Editing a minibinder against staphylococcal glutathione S-transferase

The starting design is a helical minibinder of 63 residues. It lays its second, third and fourth helices, and the loop leading into the third, against glutathione S-transferase from Staphylococcus. All structures and outcomes here are computed, and none has been tested experimentally.

Target: MGIEVDRNKIIFKRNFNASPEDIFKAYTNKDLFEQWFHPENGTTKVYRFEVQEGGEGFFSIATPQGKSYTVTKYQEFDQPTYIAYEDYFADENGNINKEVPGMYNTVQLNDIGQGVTELVATSELPSAEMVQQMIDMDLEAGMNSTFDNLETLLRNLSS

Starting design: MTKEEKIEKMKELYEQMDDKEKAFVDLIVKENEGKIVLNIKYLEALGGKLSMFVVLYAEVKAQ

Predicted starting complex, target first:
Amino acid sequence: MGIEVDRNKIIFKRNFNASPEDIFKAYTNKDLFEQWFHPENGTTKVYRFEVQEGGEGFFSIATPQGKSYTVTKYQEFDQPTYIAYEDYFADENGNINKEVPGMYNTVQLNDIGQGVTELVATSELPSAEMVQQMIDMDLEAGMNSTFDNLETLLRNLSS
Amino acid sequence: MTKEEKIEKMKELYEQMDDKEKAFVDLIVKENEGKIVLNIKYLEALGGKLSMFVVLYAEVKAQ
């Protein structure tokens, strides 16, 4: 479990006591995604959620500091184990900010037995220096805070 | 928010940041020449002040 770095790539790994199918559903079901994909003090609202190859998602995250908008373009699915997508900054109307390039992300779900799935999230950032600064600011702790929400959600689904 | 209100909010957020947070946003502003390639997941993981600064910066650039 943890973060691995390959120059400008971040590879985040974490195990969950849940099936790949349930984790995949948490990424691809509107109501589930809204419940977990936010910082601890945040609230997510999904406006569009067409989760298939070539489809788009549009959501906001609101925190005490303010509100952000994201458009996701879904590139590839291999259900229930793989998602590739790009995230873009957007305005409140869902217009992508053309001054900011999208960021490519993948999520791989590996069934490792005993009811345990390894999640592997990979992202490419603009530079190795930027990656190192994020690591120095304890990126791993922040990412685990969001994935703690996912862990809680998955426990409730199995009850 | 207007462009001017966003810039004022950015200044307020910057003043509240620690040295590591300031160094990171300085890197984004100074070195990227308008190429901000950041995922909201990673921004939010670094804290609300830093993430909102970057969001506002991106919005100001689009105006």

Binder helix 2 rests along the target helix bearing M130, M134 and M137. Helix 3 reaches between target helices and strands, while helix 4 meets target Q65, S68 and F89. Each variant is made from, and compared with, the best design so far, called the parent.

Binder I40, in helix 3, touches target S68. Does I40A make the binder less effective in the prediction?

Result: Yes, less effective. Alanine only grazes S68. Binder V55 replaces L43 against target F89, and binder N39 loses its hydrogen bond to target N105. Isoleucine's bulk probably helps position its neighbours.

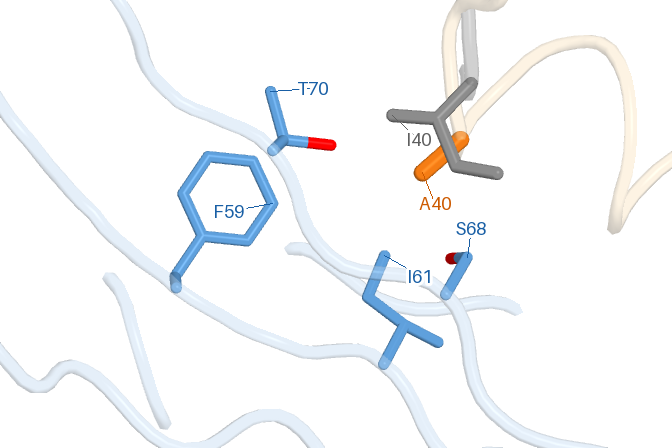
I40A near target F59, I61, S68 and T70, with the old side chain gray, the new one orange and target residues blue. The close-ups each come from a single predicted structure, whose polar contacts are dashed; the description keeps to bonds found in a majority of the models.

Binder loop residue N39 hydrogen-bonds to target D87 and N105. Y42, in helix 3, bonds to target S123 amid I10, M103, M134, L139 and M143. How does N39L/Y42H look for binding?

Result: Poor; predicted binding deteriorates. L39 touches target M103 and L125, but its side chain cannot hydrogen-bond. H42 retains only S123, L139 and M143, while binder K41 gains a bond to target Y85. Either edit could be responsible.

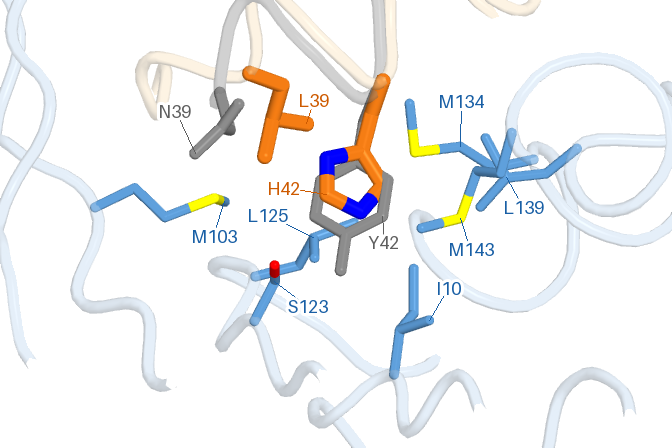
N39L/Y42H with target M103, S123, L125, L139 and M143.

Binder M52, in helix 4, lies against target Q65 and G66. Tighter or looser binding after M52Q?

Result: Neither, really, as modelled. Glutamine keeps those contacts and bonds to the backbone of target K67, perhaps only replacing a bond to water. The parent stays.

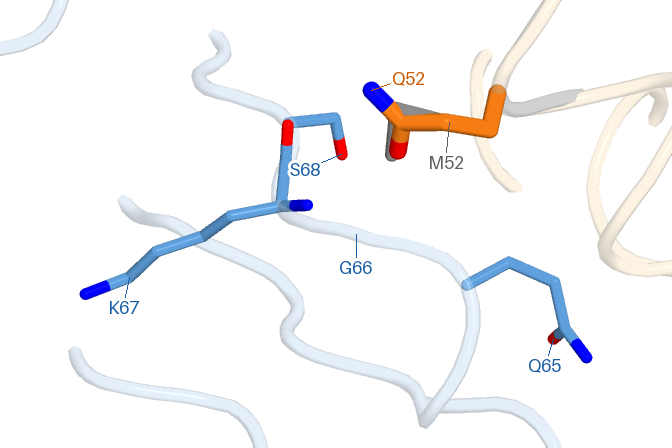
M52Q beside target Q65, G66, K67 and S68.

Binder L27, in helix 2, rests on target E129 and M130. Is binding impaired by L27F?

Result: No, predicted binding is preserved. The ring also reaches target Q133, binder I28 replaces F24 against M130, and binder L50 leaves target M137. Gains and losses seem to cancel.

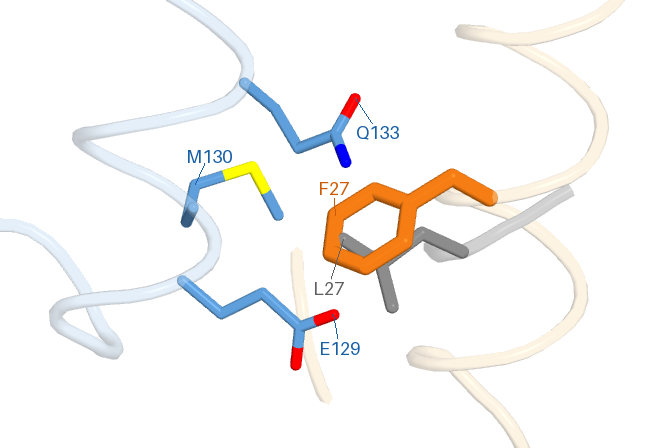
L27F with target E129, M130 and Q133.

Binder A23, also in helix 2, just brushes target Q133. Does A23L render the binder less effective?

Result: No; it is computed to be equally effective. Leucine makes fuller contact with Q133, but covering a polar side chain with a hydrophobic one probably earns little.

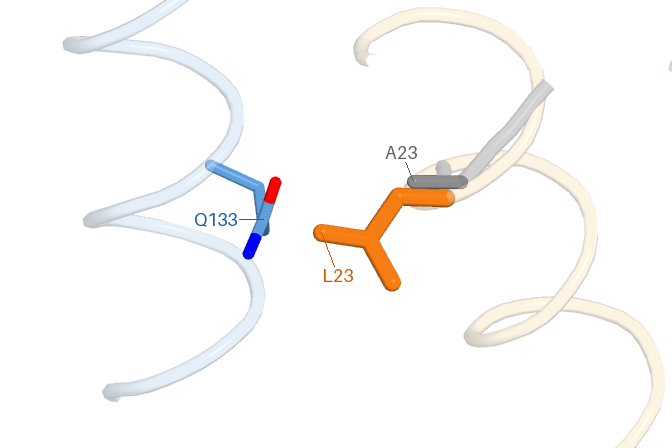
A23L beside target Q133.

Binder loop residue N32 has no lasting target contact, whereas Y42 fills the largely hydrophobic pocket around target S123. How does N32M/Y42Q look for binding?

Result: Unremarkable, with predicted binding about unchanged. M32 finds no steady partner, Q42 touches only target M134, and binder N39 loses its bond to target D87. The contacts do not explain why these losses are tolerated.

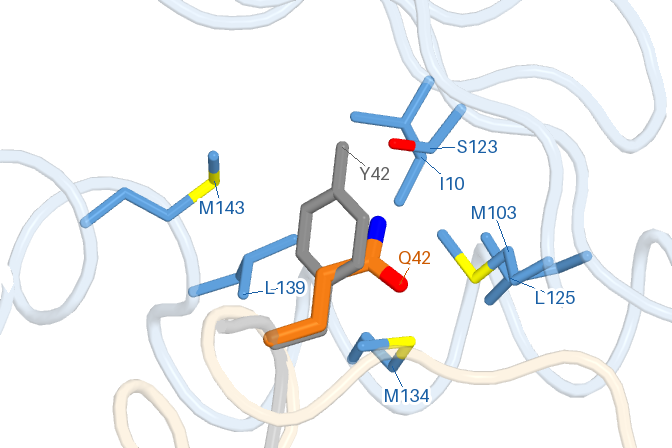
Y42Q among target I10, M103, S123, M134, L139 and M143.

Binder F24, in helix 2, covers target M130, Q133, M134 and M137. Tighter or looser binding after F24L?

Result: Neither, the prediction says. Leucine keeps M134 and M137, its backbone bonds to Q133, and binder I28 picks up M130. A smaller hydrophobic residue apparently suffices.

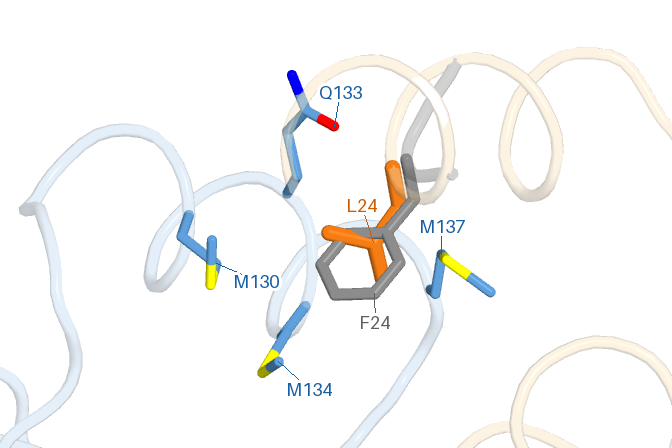
F24L with target M130, Q133, M134 and M137.

In helix 3, binder K41 touches target F37, and L46 nestles against target M134, M137 and L139. Is binding impaired by K41F/L46D?

Result: Yes, modelled binding is impaired. F41 still meets F37, but D46 has no stable contact. Binder K20 and N39 lose bonds to target D136 and N105 respectively, and binder L43 leaves target F89. A charge facing a hydrophobic patch is a plausible cause, though this variant cannot separate the edits.

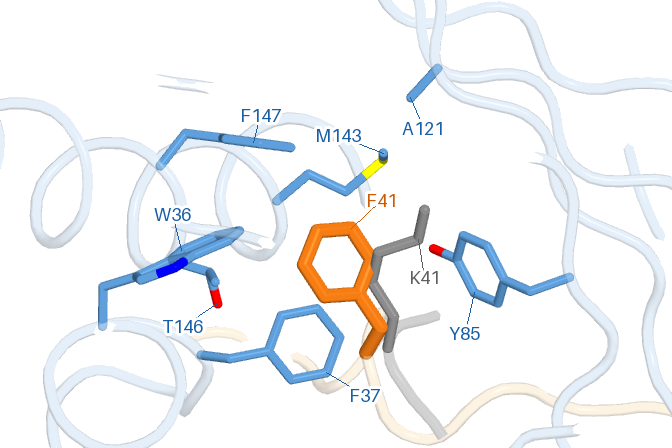
K41F near target F37, Y85, M143, T146 and F147.

Binder I40 sits on target S68, and binder M52 on target Q65 and G66. Does I40W/M52H render the binder less effective?

Result: Yes, it is predicted to be less effective, and its placement becomes too uncertain to read contacts. Tryptophan may be too large beside the target strands, but histidine could contribute.

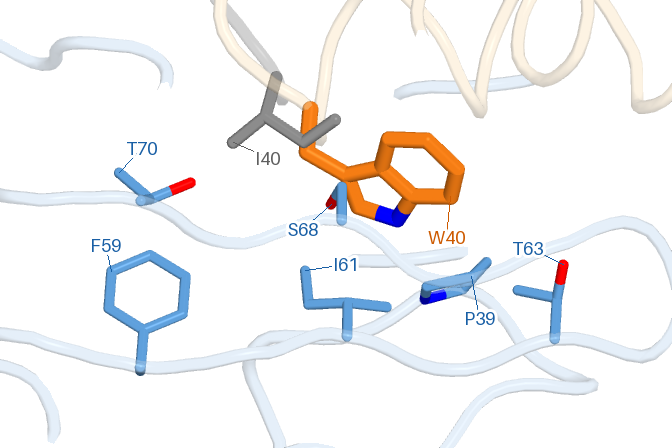
I40W near target F59, I61, S68 and T70.

Binder Y42 and L46 both contact target M134 and L139. How does Y42I/L46T look for binding?

Result: Poor; computed binding declines, with no reliable bound arrangement. Since glutamine is tolerated at position 42, suspicion falls on the smaller, more polar T46, although branched I42 may also fit badly.

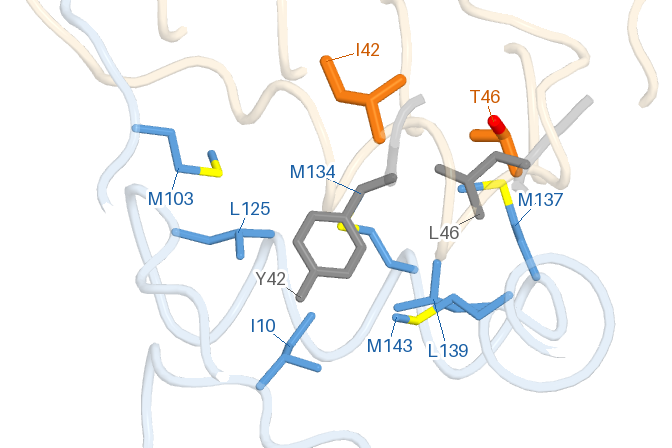
Y42I/L46T overlaid on the parent's pose, with target M103, M134, M137, L139 and M143.

Binder A45, in helix 3, lies against target G142 and M143. Tighter or looser binding after A45L?

Result: Looser, as predicted, and the binder cannot be placed with confidence. Alanine facing glycine lets helices approach closely, probably leaving no room for leucine.

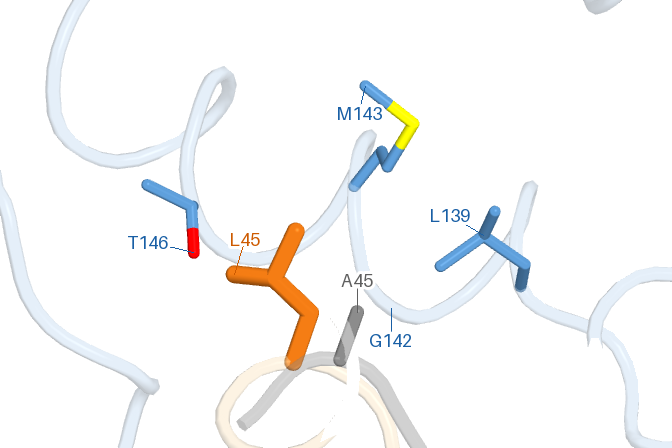
A45L with target L139, G142, M143 and T146.

Binder I40 touches target S68, while binder L46 meets target M134, M137 and L139. Is binding impaired by I40L/L46D?

Result: Yes, predicted binding suffers, and no dependable pose emerges. The conservative I40L is not cleared, but every variant with a polar residue at position 46 has fared worse, suggesting a need for hydrophobic contact there.

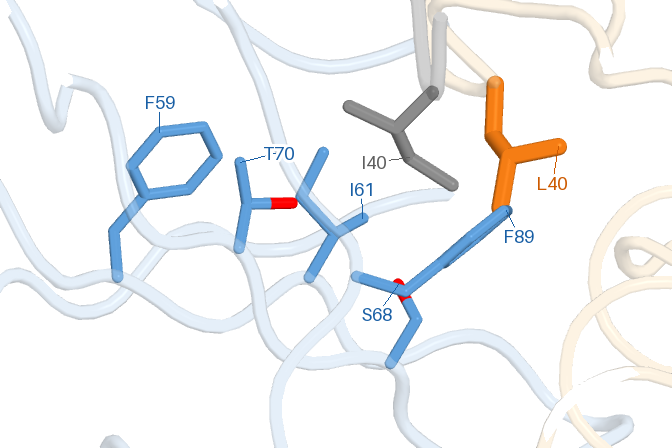
I40L near target F59, I61, S68, T70 and F89.

Binder loop residue L38 touches target M130, and binder M52 touches target Q65 and G66. Does L38I/M52Q render the binder less effective?

Result: No, more effective in the prediction, and this variant becomes the parent. I38 reaches target M103 and M134 as well as M130, while binder V37 gives up M103. Q52 again bonds to the target K67 backbone. Because M52Q alone changes little, the gain likely comes from isoleucine's fit among the methionines, alone or together with Q52.

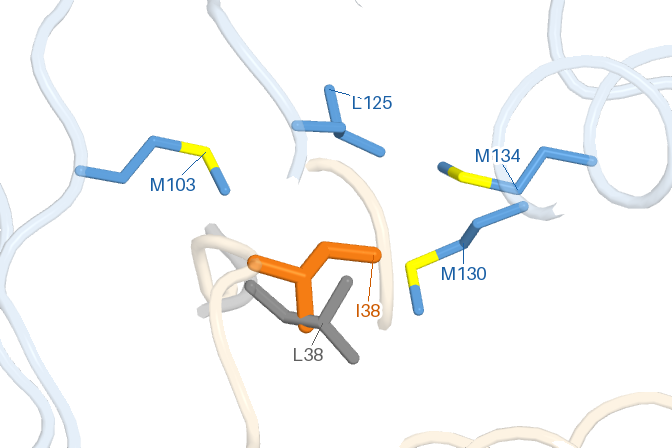
L38I among target M103, L125, M130 and M134.

Binder I38 now sits among target M103, M130 and M134. How does I38K look for binding?

Result: Poor; modelled binding weakens. Lysine lies along target P101, G102 and M103, and binder V37 shifts from target P101 to M130. The charge probably keeps the side chain out of the methionine cluster.

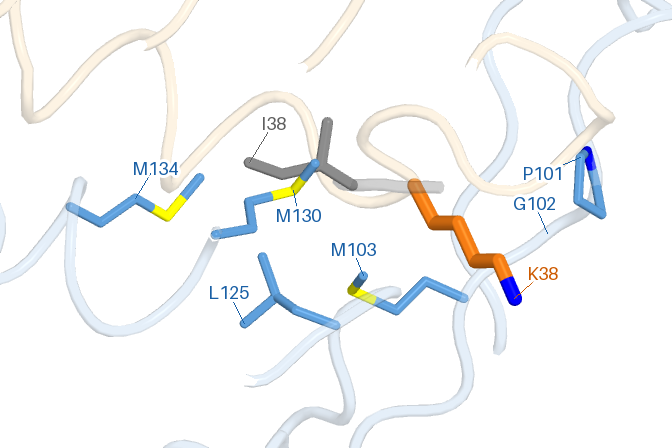
I38K with target P101, G102, M103, M130 and M134.

Binder E44, in helix 3, contacts target P39 and I61 and, in this parent, hydrogen-bonds to target S68. Tighter or looser binding after E44L?

Result: Tighter, as computed, so E44L is carried forward. Leucine keeps P39 and I61 and forfeits the hydrogen bond. These nonpolar neighbours likely suit it better than a carboxylate, which is costly to strip of water.

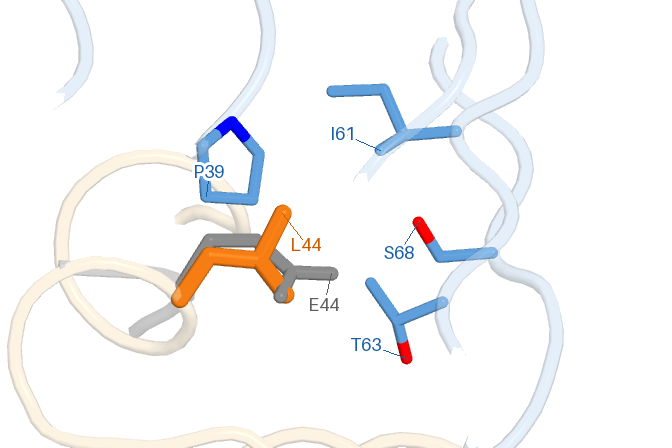
E44L beside target P39, I61, T63 and S68.

Binder Y42 still bonds to target S123 amid I10, M103, M134, L139 and M143. Is binding impaired by Y42W?

Result: Yes, the prediction is for weaker binding. Tryptophan keeps the bond but loses M103 and M134. Binder I38 parts from target L125 and M134, and binder E21 from target M137. The larger ring seems to displace its neighbours.

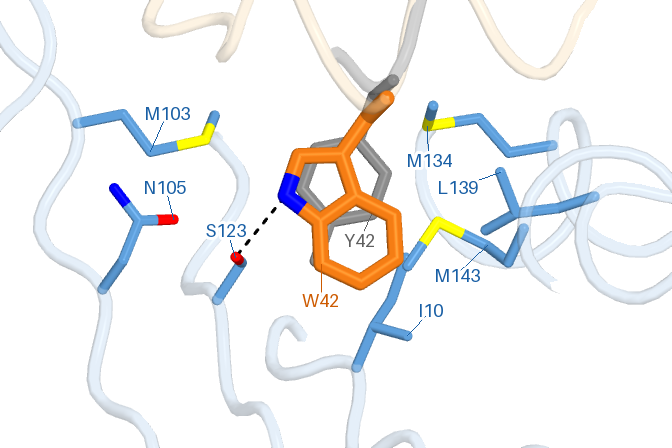
Y42W among target I10, M103, S123, M134, L139 and M143.

In this parent, binder K41 touches target F37 and hydrogen-bonds to target Y85 and N105. Does K41F render the binder less effective?

Result: No, it is predicted to be more effective, and the edit joins the parent. The hydrogen bonds go, but the ring meets target F37, M143, T146 and F147, apparently filling a partly aromatic pocket. This points further to L46D as the liability in K41F/L46D, although the parents differ.

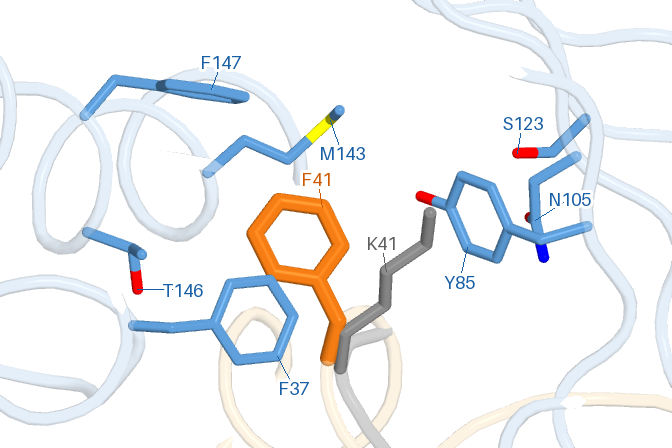
K41F with target F37, Y85, N105, M143, T146 and F147.

Binder F24 lies across target M130, M134 and M137. How does F24N look for binding?

Result: Very poor; predicted binding deteriorates sharply, and the binder's position is unresolved. Leucine is tolerated here in the starting design, so the likely problem is the loss of hydrophobic cover for the methionines.

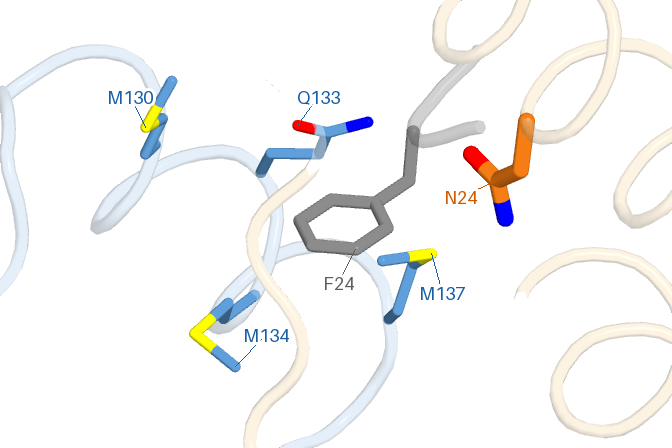
F24N with target M130, Q133, M134 and M137.

The best design overall carries L38I/K41F/E44L/M52Q. It is predicted to bind far better than the start, with a confidently modelled interface.

Final design: MTKEEKIEKMKELYEQMDDKEKAFVDLIVKENEGKIVINIFYLLALGGKLSQFVVLYAEVKAQ

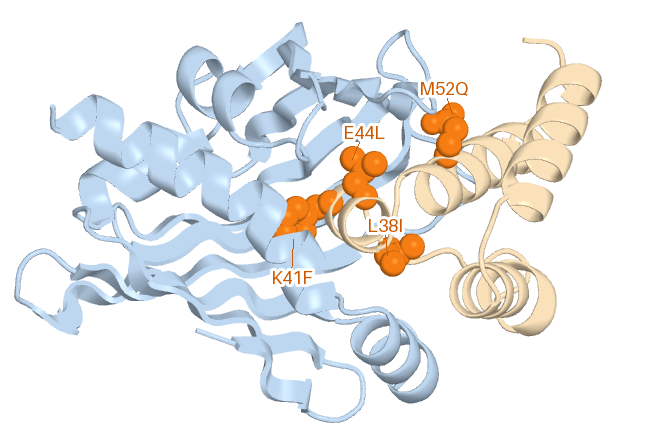
The final complex, with the target pale blue, the binder pale orange and side chains that differ from the start as orange spheres.

Against this target, the predictions favor hydrophobic side chains of the right size. Binder positions 24, 38 and 46 cover the patch around target M130, M134 and M137, with phenylalanine or leucine at 24, isoleucine at 38 and probably leucine at 46. In helix 3, phenylalanine at 41 and leucine at 44 outperform charged residues that make hydrogen bonds. Isoleucine suits position 40, and small alanine suits 45, opposite target G142. Binder N39 and Y42 supply bonds to target D87 and S123, although a variant lacking both bonds holds its ground.

The predictions disfavor polar or charged residues facing the methionines, alanine at 40, leucine at 45 and tryptophan at 42. Extra contacts from binder positions 23, 27 or 52 bring no clear predicted benefit on their own.